# Side-chain swaps in a nanobody modelled against a DUF7716 protein

The target is a DUF7716 domain-containing protein from Clostridia.

Target sequence: MIKDKSCLFKDIIEDMKNIYLEFGDEKLIEDDDWCIYTVEEKLEPDTECYVFDYPDYDDETGEEILPEYAVKHQMKCVTTCEALQDVIANSLSQRSDLTVEQLIDAVNYYFDKIAFMEF

Starting nanobody, numbered sequentially along the chain: QVQLVESGGGLVQAGGTLKLSCAASGSIYIFVGMAWYRQAPGKQRELVASISLAGRIYYADSVKGRFTISKDNAENTLYLRMNSLKPEDTAVYYCKAFLFGDREVEIYWGQGTQVTVSS

Modelled complex:
């Protein structure tokens, strides 16, 4: 995933879908070490997102340290790459013809229920 | 409040084996991902291995075939079995876990456990 760049949530999900379908799960999980940041309350297809490293950790205060750009623009870390990879792999293993919008529905279901959507 | 406590570190000769544990104290939580990181003196903290809620596993190239990550969901405990240890594996090993909090990811780190591999 390309870091430090604004993108739409649907484009992130489409890239992950294409990686899984073309190269499989092992290739999908190799693109690790990133999180999605946004100001939005929900992740919808057209939500503007930034991809940055995981939040850091202040050893003295115990508080998370967000990337400077995210702090400046009041963004929150709304998901990690691992969570998205789980949903994408689980969903596409059920049906390989799912649309990006159906995958986004599955992502939001996972955030709400901590469970995988059935197709 | 989540606290992660690592154990199982120590001094071992090259070629030896250690098993690290990371237990979450307090309440029962559903973590959507857990990982082991390590930090050698003078180096940045690096990902060693990760496991997702669905059981999807990643290993850094430097430890593939030698280390095994596993998780006991009933006990909320993460493990790292380290075989064929080398002096370059010497580091403080940290447990990381994350869960979805109120509209953002909450990331927790343990205090670390020292692993020293003598030649």
């Amino acid at each position: 995933m390309i870091k430090d760049k604004s993108c739409l949530f649907k484009d992130i999900i489409e890239d992950m879908k294409n990686i899984y379908l073309e190269f499989g799960d092992e290739k999908l999980i190799e693109d690790d070490d990133w999180c999605i940041y946004t100001v939005e309350e929900k992740l919808e297809p057209d939500t503007e997102c930034y991809v940055f490293d995981y939040p850091d950790y202040d050893d003295e205060t115990g508080e998370e340290i967000l990337p400077e750009y995210a702090v400046k623009h009041q963004m929150k870390c709304v998901t990690t790459c691992e969570a998205l990879q789980d949903v994408i792999a689980n969903s596409l293993s059920q049906r390989s013809d799912l649309t990006v919008e159906q995958l986004i529905d599955a992502v939001n279901y996972y955030f709400d229920k901590i469970a995988f959507m059935e197709f | 409040q989540v606290q992660l406590v690592e154990s199982g570190g120590g001094l071992v000769q090259a070629g030896g084996t250690l098993k690290l544990s990371c237990a979450a104290s307090g309440s029962i939580y559903i973590f959507v991902g857990m990982a082991w990181y390590r930090q050698a003196p003078g180096k940045q903290r690096e990902l060693v291995a990760s496991i997702s809620l669905a059981g999807r596993i990643y290993y850094a190239d430097s430890v593939k075939g030698r280390f095994t990550i596993s998780k006991d969901n009933a006990e909320n405990t993460l493990y790292l079995r380290m075989n064929s240890l080398k002096p370059e594996d010497t580091a403080v090993y940290y447990c990381k876990a994350f869960l979805f909090g109120d509209r953002e990811v909450e990331i927790y780190w343990g205090q670390g456990t020292q692993v020293t591999v003598s030649s």

All structures and outcomes here are computed predictions, and none has been measured in the laboratory.

## 1. p.Arg56Thr

With p.Arg56Thr in CDR2, the mutant ranks far lower than its parent, the starting design. The binder's Arg56 forms salt bridges with target Asp25 and Asp86 and rests against Gln85. Threonine is short and uncharged, so it probably cannot span this acidic patch, although the mutant has no reliable pose in which to check.

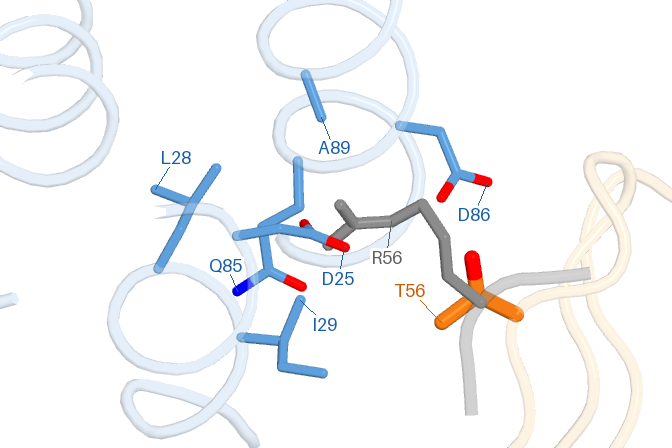
The p.Arg56Thr swap near target Asp25, Gln85 and Asp86, with the old side chain gray, the new one orange and target residues blue. Here and below, any dashes link polar atoms that lie close in one sampled model; the text follows the consensus of the predictions, so the two can differ.

## 2. p.Glu104Asp

The CDR3 swap p.Glu104Asp leaves the ranking essentially unchanged. Both side chains lie against target Lys76 and both are negatively charged, so the shorter reach appears to matter little. The parent keeps Glu104.

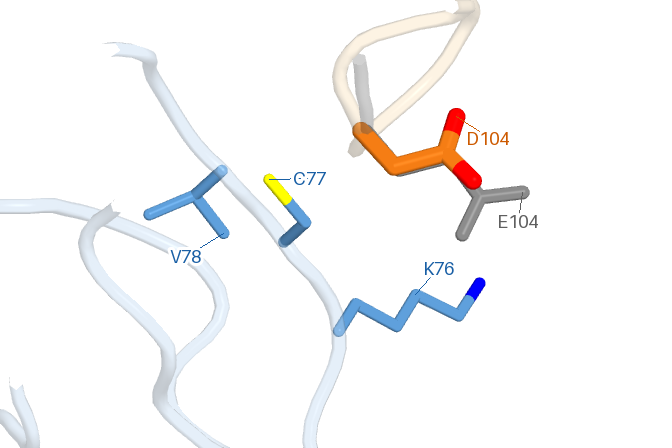
The p.Glu104Asp swap beside target Lys76, Cys77 and Val78.

## 3. p.Phe98Leu

The modelled interface deteriorates with p.Phe98Leu in CDR3. Leucine still meets target Thr80, as phenylalanine does, but the binder's Phe100 loses its contact with target Thr79. New contacts from binder Tyr58 to target Ile29 and from binder Ile107 to target Tyr54 do not compensate. The larger ring may help hold CDR3 in place, and it stays.

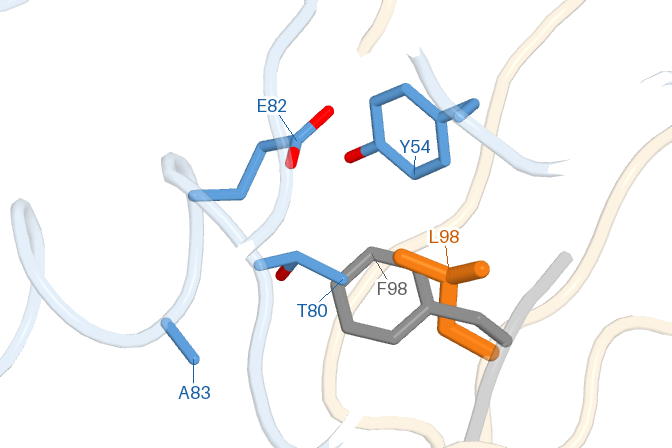
The p.Phe98Leu swap with target Tyr54, Thr80, Glu82 and Ala83.

## 4. p.Ser52Asp and p.Leu53Ser

Together, the CDR2 swaps p.Ser52Asp and p.Leu53Ser are strongly disfavored by the calculation. In the parent, the Ser52 side chain and the Leu53 backbone both hydrogen-bond to target Asp86, while the leucine side chain leans on target Tyr110. The mutant cannot be placed with confidence. Charge repulsion at position 52 and lost hydrophobic contact at 53 are both plausible, and this pair alone cannot separate them.

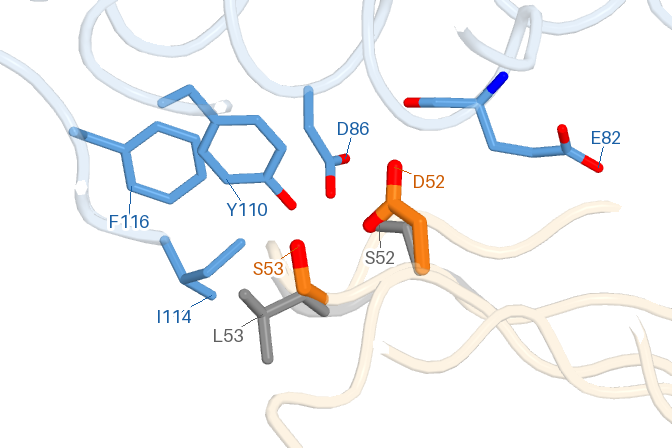
The p.Ser52Asp and p.Leu53Ser swaps, overlaid on the parent's pose, near target Glu82, Asp86 and Tyr110.

## 5. p.Ala54Val and p.Phe100Tyr

Predicted affinity falls sharply when p.Ala54Val in CDR2 is combined with p.Phe100Tyr in CDR3. The parent's Ala54 sits against target Asp86 and Phe116, with a backbone hydrogen bond to Asp86. Its Phe100 nestles among target Thr79, Ala83, Tyr110, Phe111 and Ile114. A branched valine could crowd the first site, or a hydroxyl could fit poorly in the largely nonpolar second, but no dependable pose emerges and neither swap is tested alone.

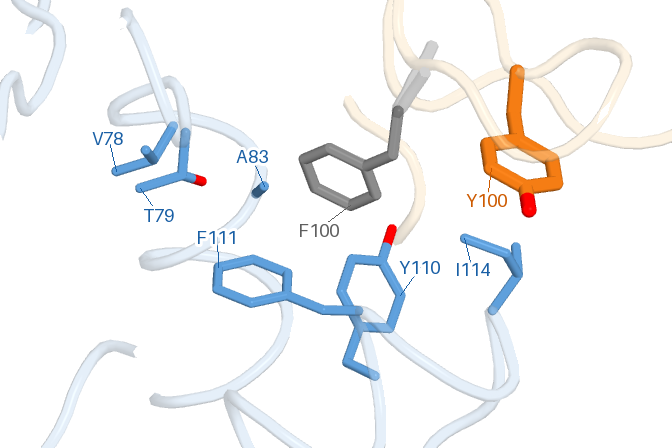
The p.Phe100Tyr swap, overlaid on the parent's pose, among target Thr79, Ala83, Tyr110, Phe111 and Ile114.

## 6. p.Arg56Tyr

The mutant carrying p.Arg56Tyr in CDR2 ranks about level with the parent. Tyrosine gives up both salt bridges, but it hydrogen-bonds to target Asp25 and lies against Asp25, Ile29 and Ala89. Elsewhere, binder Arg103 loses its close packing with target Glu41. Set beside threonine, this suggests that position 56 needs length and a polar tip more than it needs a positive charge. Arg56 is retained.

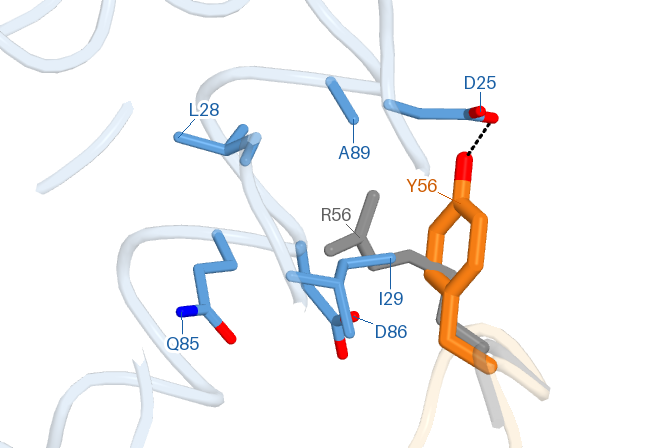
The p.Arg56Tyr swap with target Asp25, Ile29, Asp86 and Ala89.

## 7. p.Ser52Asp

On its own, p.Ser52Asp in CDR2 ranks far worse than the parent. The modelled pose is again uncertain. A hydroxyl that hydrogen-bonds to target Asp86 is replaced by a carboxylate, which would be expected to repel it. This swap is enough to account for the drop in mutant 4, leaving the effect of serine at position 53 unknown.

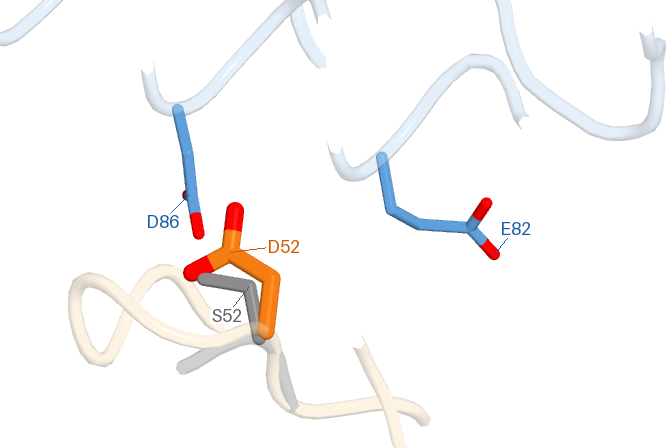
The p.Ser52Asp swap, overlaid on the parent's pose, beside target Glu82 and Asp86.

## 8. p.Leu53Phe

Predicted affinity holds steady with p.Leu53Phe in CDR2. Phenylalanine keeps the backbone hydrogen bond to target Asp86 and the contact with Tyr110, and it also reaches Ile114 and Phe116. The hydrophobic patch seems to have room for a ring, but the added contacts bring no clear gain, so Leu53 remains.

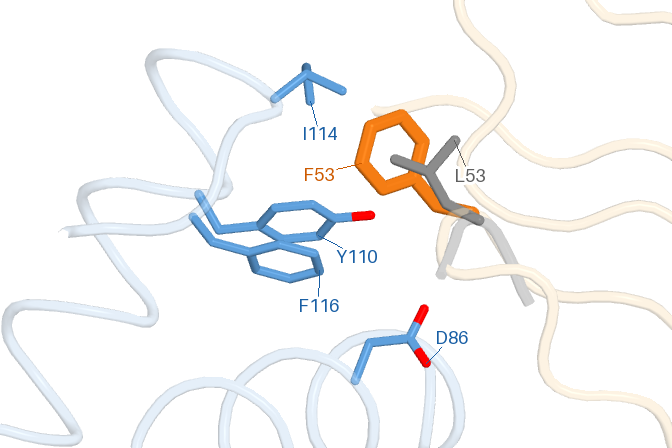
The p.Leu53Phe swap with target Asp86, Tyr110, Ile114 and Phe116.

## 9. p.Val105Asn and p.Glu106Arg

The CDR3 pair p.Val105Asn and p.Glu106Arg makes the modelled interface deteriorate severely. The parent's Val105 runs along the target strand from Cys77 to Thr80 and forms a backbone-to-backbone hydrogen bond with Cys77, whereas its Glu106 only grazes target Glu64. Valine suits an extended strand better than asparagine does, making position 105 the likelier cause. That remains an inference, since the swaps come together and yield no trustworthy pose.

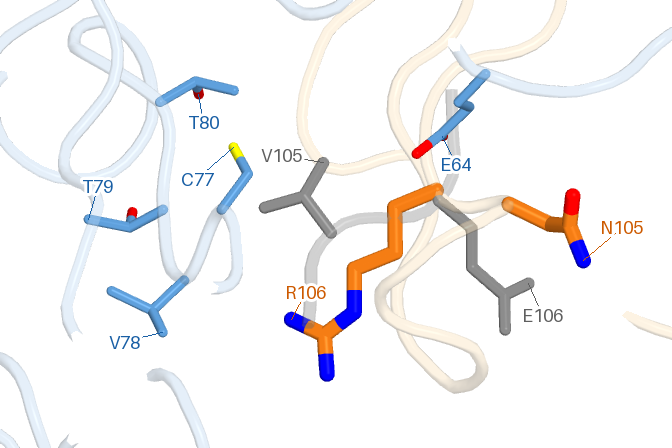
The p.Val105Asn and p.Glu106Arg swaps, overlaid on the parent's pose, near target Glu64 and Cys77 to Thr80.

## 10. p.Arg103Pro

Introducing p.Arg103Pro into CDR3 lowers the ranking. The binder's Arg103 lies against Glu41, in a target loop, and forms a salt bridge with it. Proline removes the charge and restricts the backbone. Either could contribute, and the mutant's placement is too uncertain to tell which.

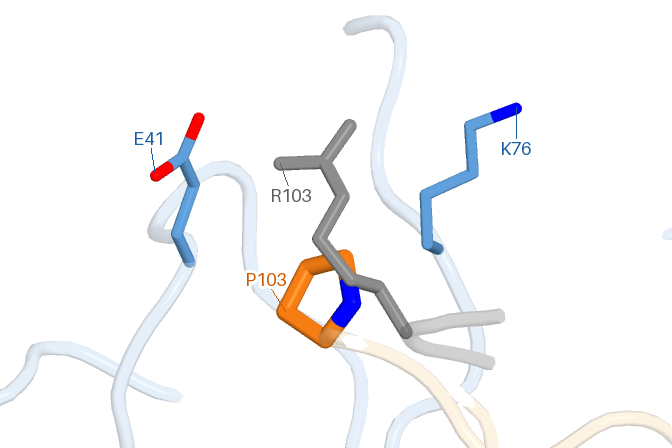
The p.Arg103Pro swap near target Glu41 and Lys76.

## 11. p.Leu53Gly and p.Ala54Asn

The double CDR2 mutant p.Leu53Gly and p.Ala54Asn ranks far below the parent. Both original residues hydrogen-bond to target Asp86 through their backbones, with Leu53 also touching target Tyr110 and Ala54 touching Phe116. Glycine removes a hydrophobic side chain and may loosen the loop, while asparagine adds polar bulk. No convincing pose results, and the loss cannot be assigned to either swap.

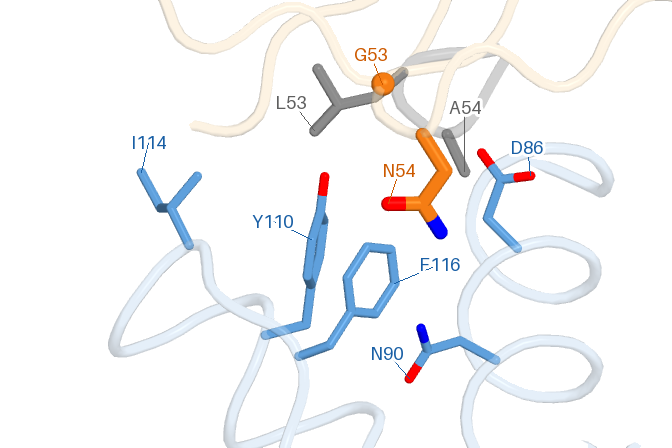
The p.Leu53Gly and p.Ala54Asn swaps with target Asp86, Tyr110, Ile114 and Phe116.

## 12. p.Ile107Phe

With p.Ile107Phe in CDR3, the modelled interface improves. Isoleucine touches target Pro55 and makes a backbone hydrogen bond to Glu64. Phenylalanine lacks that bond but settles against target Tyr54, Pro55, Glu64, Cys77 and Thr80. The broad ring probably fills space between the target's loop and strands that isoleucine leaves open. This mutant becomes the parent.

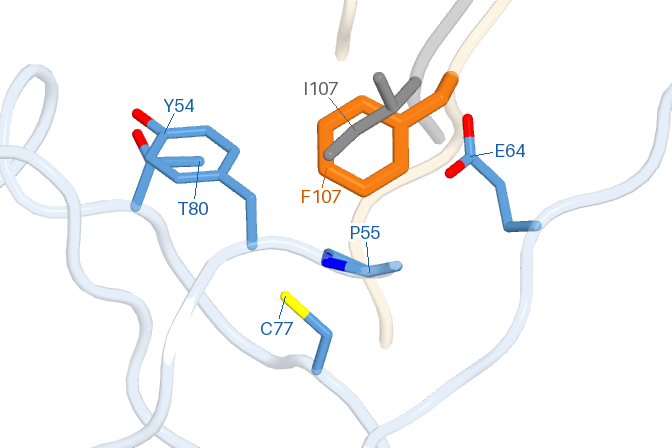
The p.Ile107Phe swap among target Tyr54, Pro55, Glu64, Cys77 and Thr80.

## 13. p.Leu53Phe

Repeated on the Phe107 parent, p.Leu53Phe in CDR2 is neither favored nor disfavored by the calculation. Leucine here contacts only target Tyr110, and phenylalanine adds Ile114, Phe116 and a backbone hydrogen bond to Asp86. Meanwhile, binder Phe100 loses touch with target Ala83, which may offset those additions. Leu53 is kept.

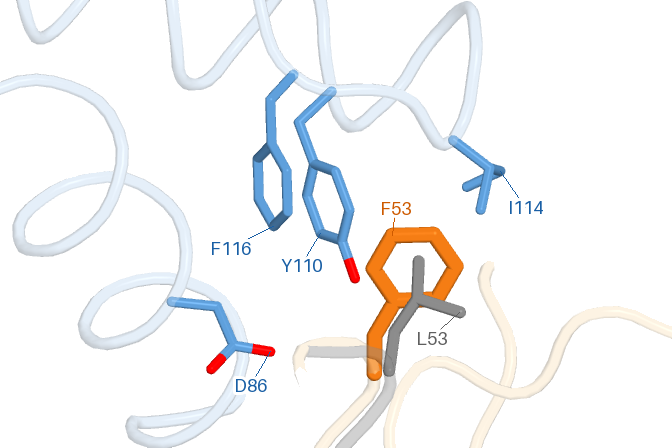
The p.Leu53Phe swap beside target Asp86, Tyr110, Ile114 and Phe116.

## 14. p.Ile57Thr and p.Tyr58Lys

Predicted affinity rises with the CDR2 swaps p.Ile57Thr and p.Tyr58Lys. In the parent, Ile57 has no consistent contact with the target and Tyr58 merely brushes target Asp32. The new Thr57 only skims target Ile29, but Lys58 lies against Ile29 and Asp32, forms a salt bridge with Glu82 and hydrogen-bonds to Gln85. A long, positive side chain suits this acidic surface and plausibly drives the gain, although neither swap is isolated. Both are carried into the new parent.

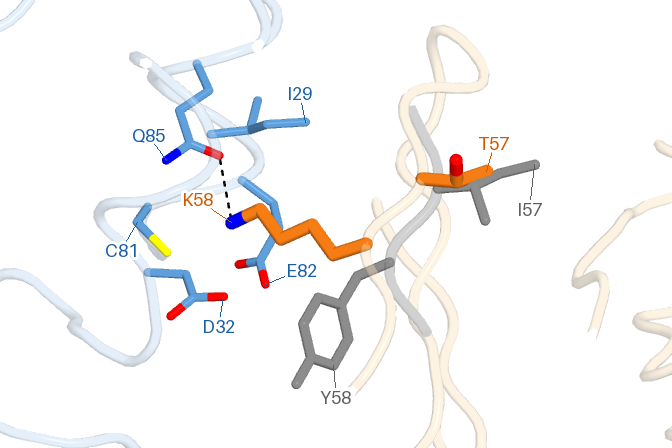
The p.Ile57Thr and p.Tyr58Lys swaps with target Ile29, Asp32, Glu82 and Gln85.

## 15. p.Ser52Thr and p.Arg103Gly

Combining p.Ser52Thr in CDR2 with p.Arg103Gly in CDR3 gives a mutant that ranks worse. Threonine preserves the hydrogen bond to target Asp86, whereas glycine forfeits the salt bridge to target Glu41 and hardly reaches Glu41 or Val78. Binder Leu53 gains target Ile114 but loses its backbone bond to Asp86. Binder Lys58 trades contacts with target Ile29 and Gln85 for a salt bridge to Asp33. The missing arginine is a plausible cause, and neither swap is kept.

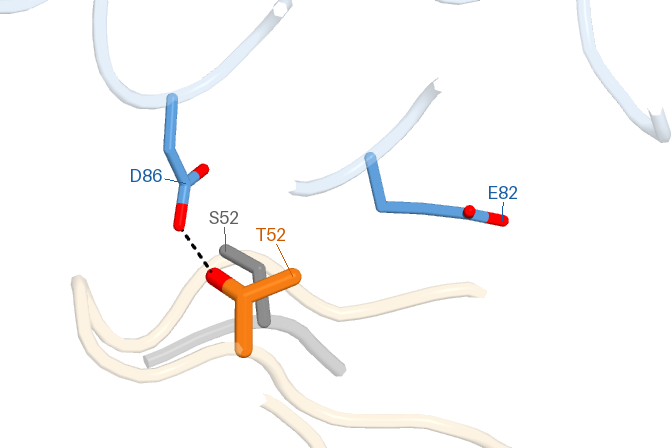
The p.Ser52Thr swap near target Glu82 and Asp86.

## 16. p.Ser52Thr

Alone, p.Ser52Thr in CDR2 makes no appreciable difference to the ranking. Threonine retains the hydrogen bond to target Asp86 and adds packing with Glu82 and Asp86. Binder Leu53 loses its backbone bond to Asp86, and binder Lys58 loses its contact with target Ile29 and its salt bridge to Glu82. Either small hydroxyl residue seems acceptable, which points to p.Arg103Gly as the main liability in mutant 15. The parent retains Ser52.

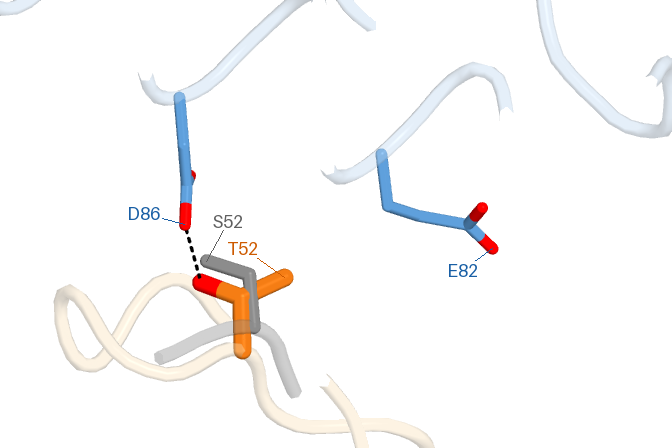
The p.Ser52Thr swap with target Glu82 and Asp86.

## 17. p.Ala54Arg

The calculation disfavors p.Ala54Arg in CDR2. Arginine keeps alanine's backbone bond and packing with target Asp86, reaches Phe116, and adds salt bridges to Asp25 and Asp86. However, binder Arg56 loses its own bridge to Asp86, and binder Lys58 loses its bridge to target Glu82 and its contact with Ile29. The new arginine appears to compete for acidic partners that are already engaged, so Ala54 stays.

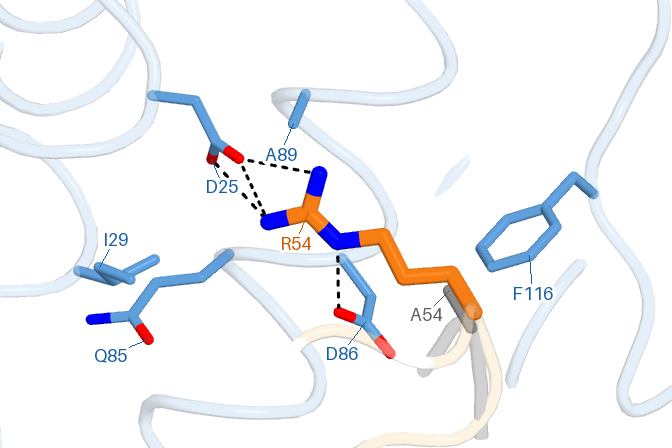
The p.Ala54Arg swap with target Asp25, Asp86 and Phe116.

## 18. p.Ile30Arg and p.Glu104Arg

Predicted affinity falls with p.Ile30Arg in CDR1 and p.Glu104Arg in CDR3. Arg30 keeps isoleucine's contact with target Ile114 and adds hydrogen bonds to the backbone of Phe111 and Asp112. Arg104 still lies against target Lys76, now pairing like charges. Elsewhere, binder Phe98 gains target Tyr54 and binder Lys58 loses its bond to target Gln85. Repulsion at position 104 would fit the tolerance of aspartate there, but the two swaps are not separated and both are dropped.

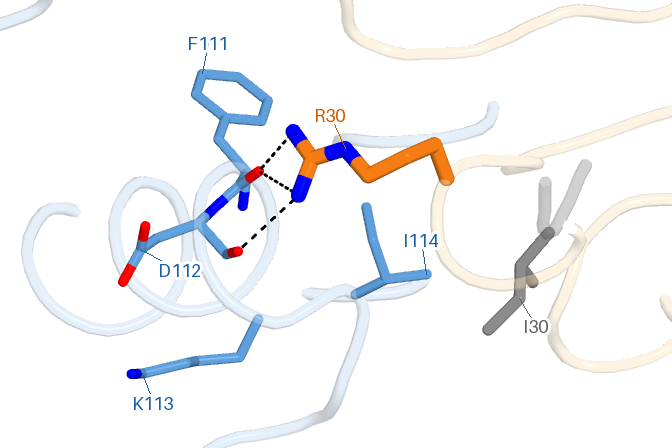
The p.Ile30Arg swap beside target Phe111, Asp112 and Ile114.

## 19. p.Arg103Leu

The mutant with p.Arg103Leu in CDR3 ranks lower than the parent. Leucine still touches target Glu41 but cannot form the salt bridge, and binder Lys58 loses its contacts with target Ile29 and Gln85. Proline, glycine and leucine at position 103 all appear in lower-ranked mutants, which suggests that the positive charge matters more than bulk alone.

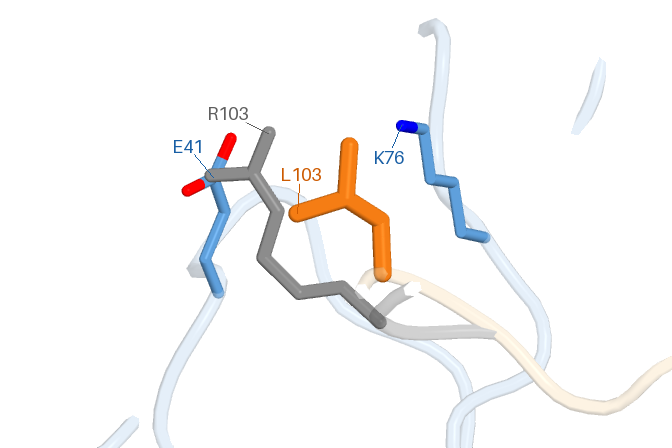
The p.Arg103Leu swap near target Glu41 and Lys76.

## The resulting design

The best design overall is mutant 14, which carries p.Ile57Thr, p.Tyr58Lys and p.Ile107Phe. It ranks far higher than the starting nanobody, and its predicted interface is of moderate confidence.

Final sequence: QVQLVESGGGLVQAGGTLKLSCAASGSIYIFVGMAWYRQAPGKQRELVASISLAGRTKYADSVKGRFTISKDNAENTLYLRMNSLKPEDTAVYYCKAFLFGDREVEFYWGQGTQVTVSS

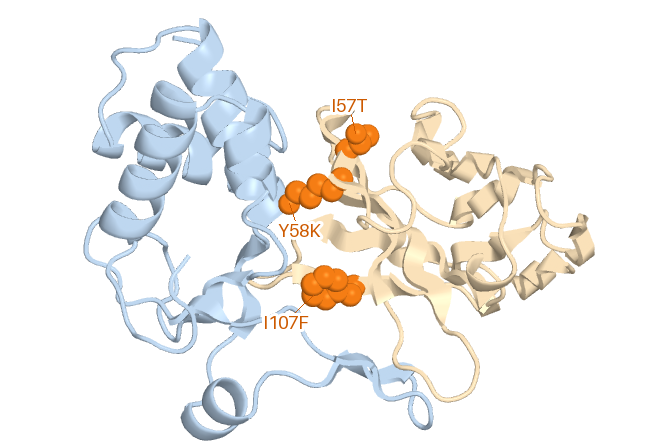
The whole final complex, with the target pale blue, the binder pale orange and the side chains that differ from the start as orange spheres.

## What the predictions favor against this target

The predictions favor a CDR2 organized around Asp86 on a target helix. The binder needs a small hydroxyl residue at position 52, and the backbone at 53 and 54 also bonds to Asp86. Leucine and phenylalanine serve equally at 53, while alanine remains the preferred residue at 54. Position 56 calls for a long side chain able to reach target Asp25, either arginine or tyrosine. Lysine at 58, introduced together with Thr57, engages target Glu82 and Gln85.

In CDR3, the models favor phenylalanine over leucine at 98 and over isoleucine at 107, along with an arginine at 103 facing target Glu41. Either acidic residue works at 104, beside target Lys76. Binder Phe100 occupies the largely nonpolar site around target Tyr110, Phe111 and Ile114, and binder Val105 pairs with the target strand at Cys77, though each is changed only alongside another swap. Binder Ile30 and Val32 also cover target Ile114, and the framework residues Arg45 and Trp109 contact target Tyr57, Asp59 and Glu64.

The calculations argue against a negative charge at binder position 52, a short side chain at 56, an extra arginine at 54 and removal of the charge at 103. Paired swaps also suggest caution with polar replacements at 100 and 105 and a positive charge at 104. Added contacts do not guarantee a better modelled interface, particularly when they displace those of neighboring residues.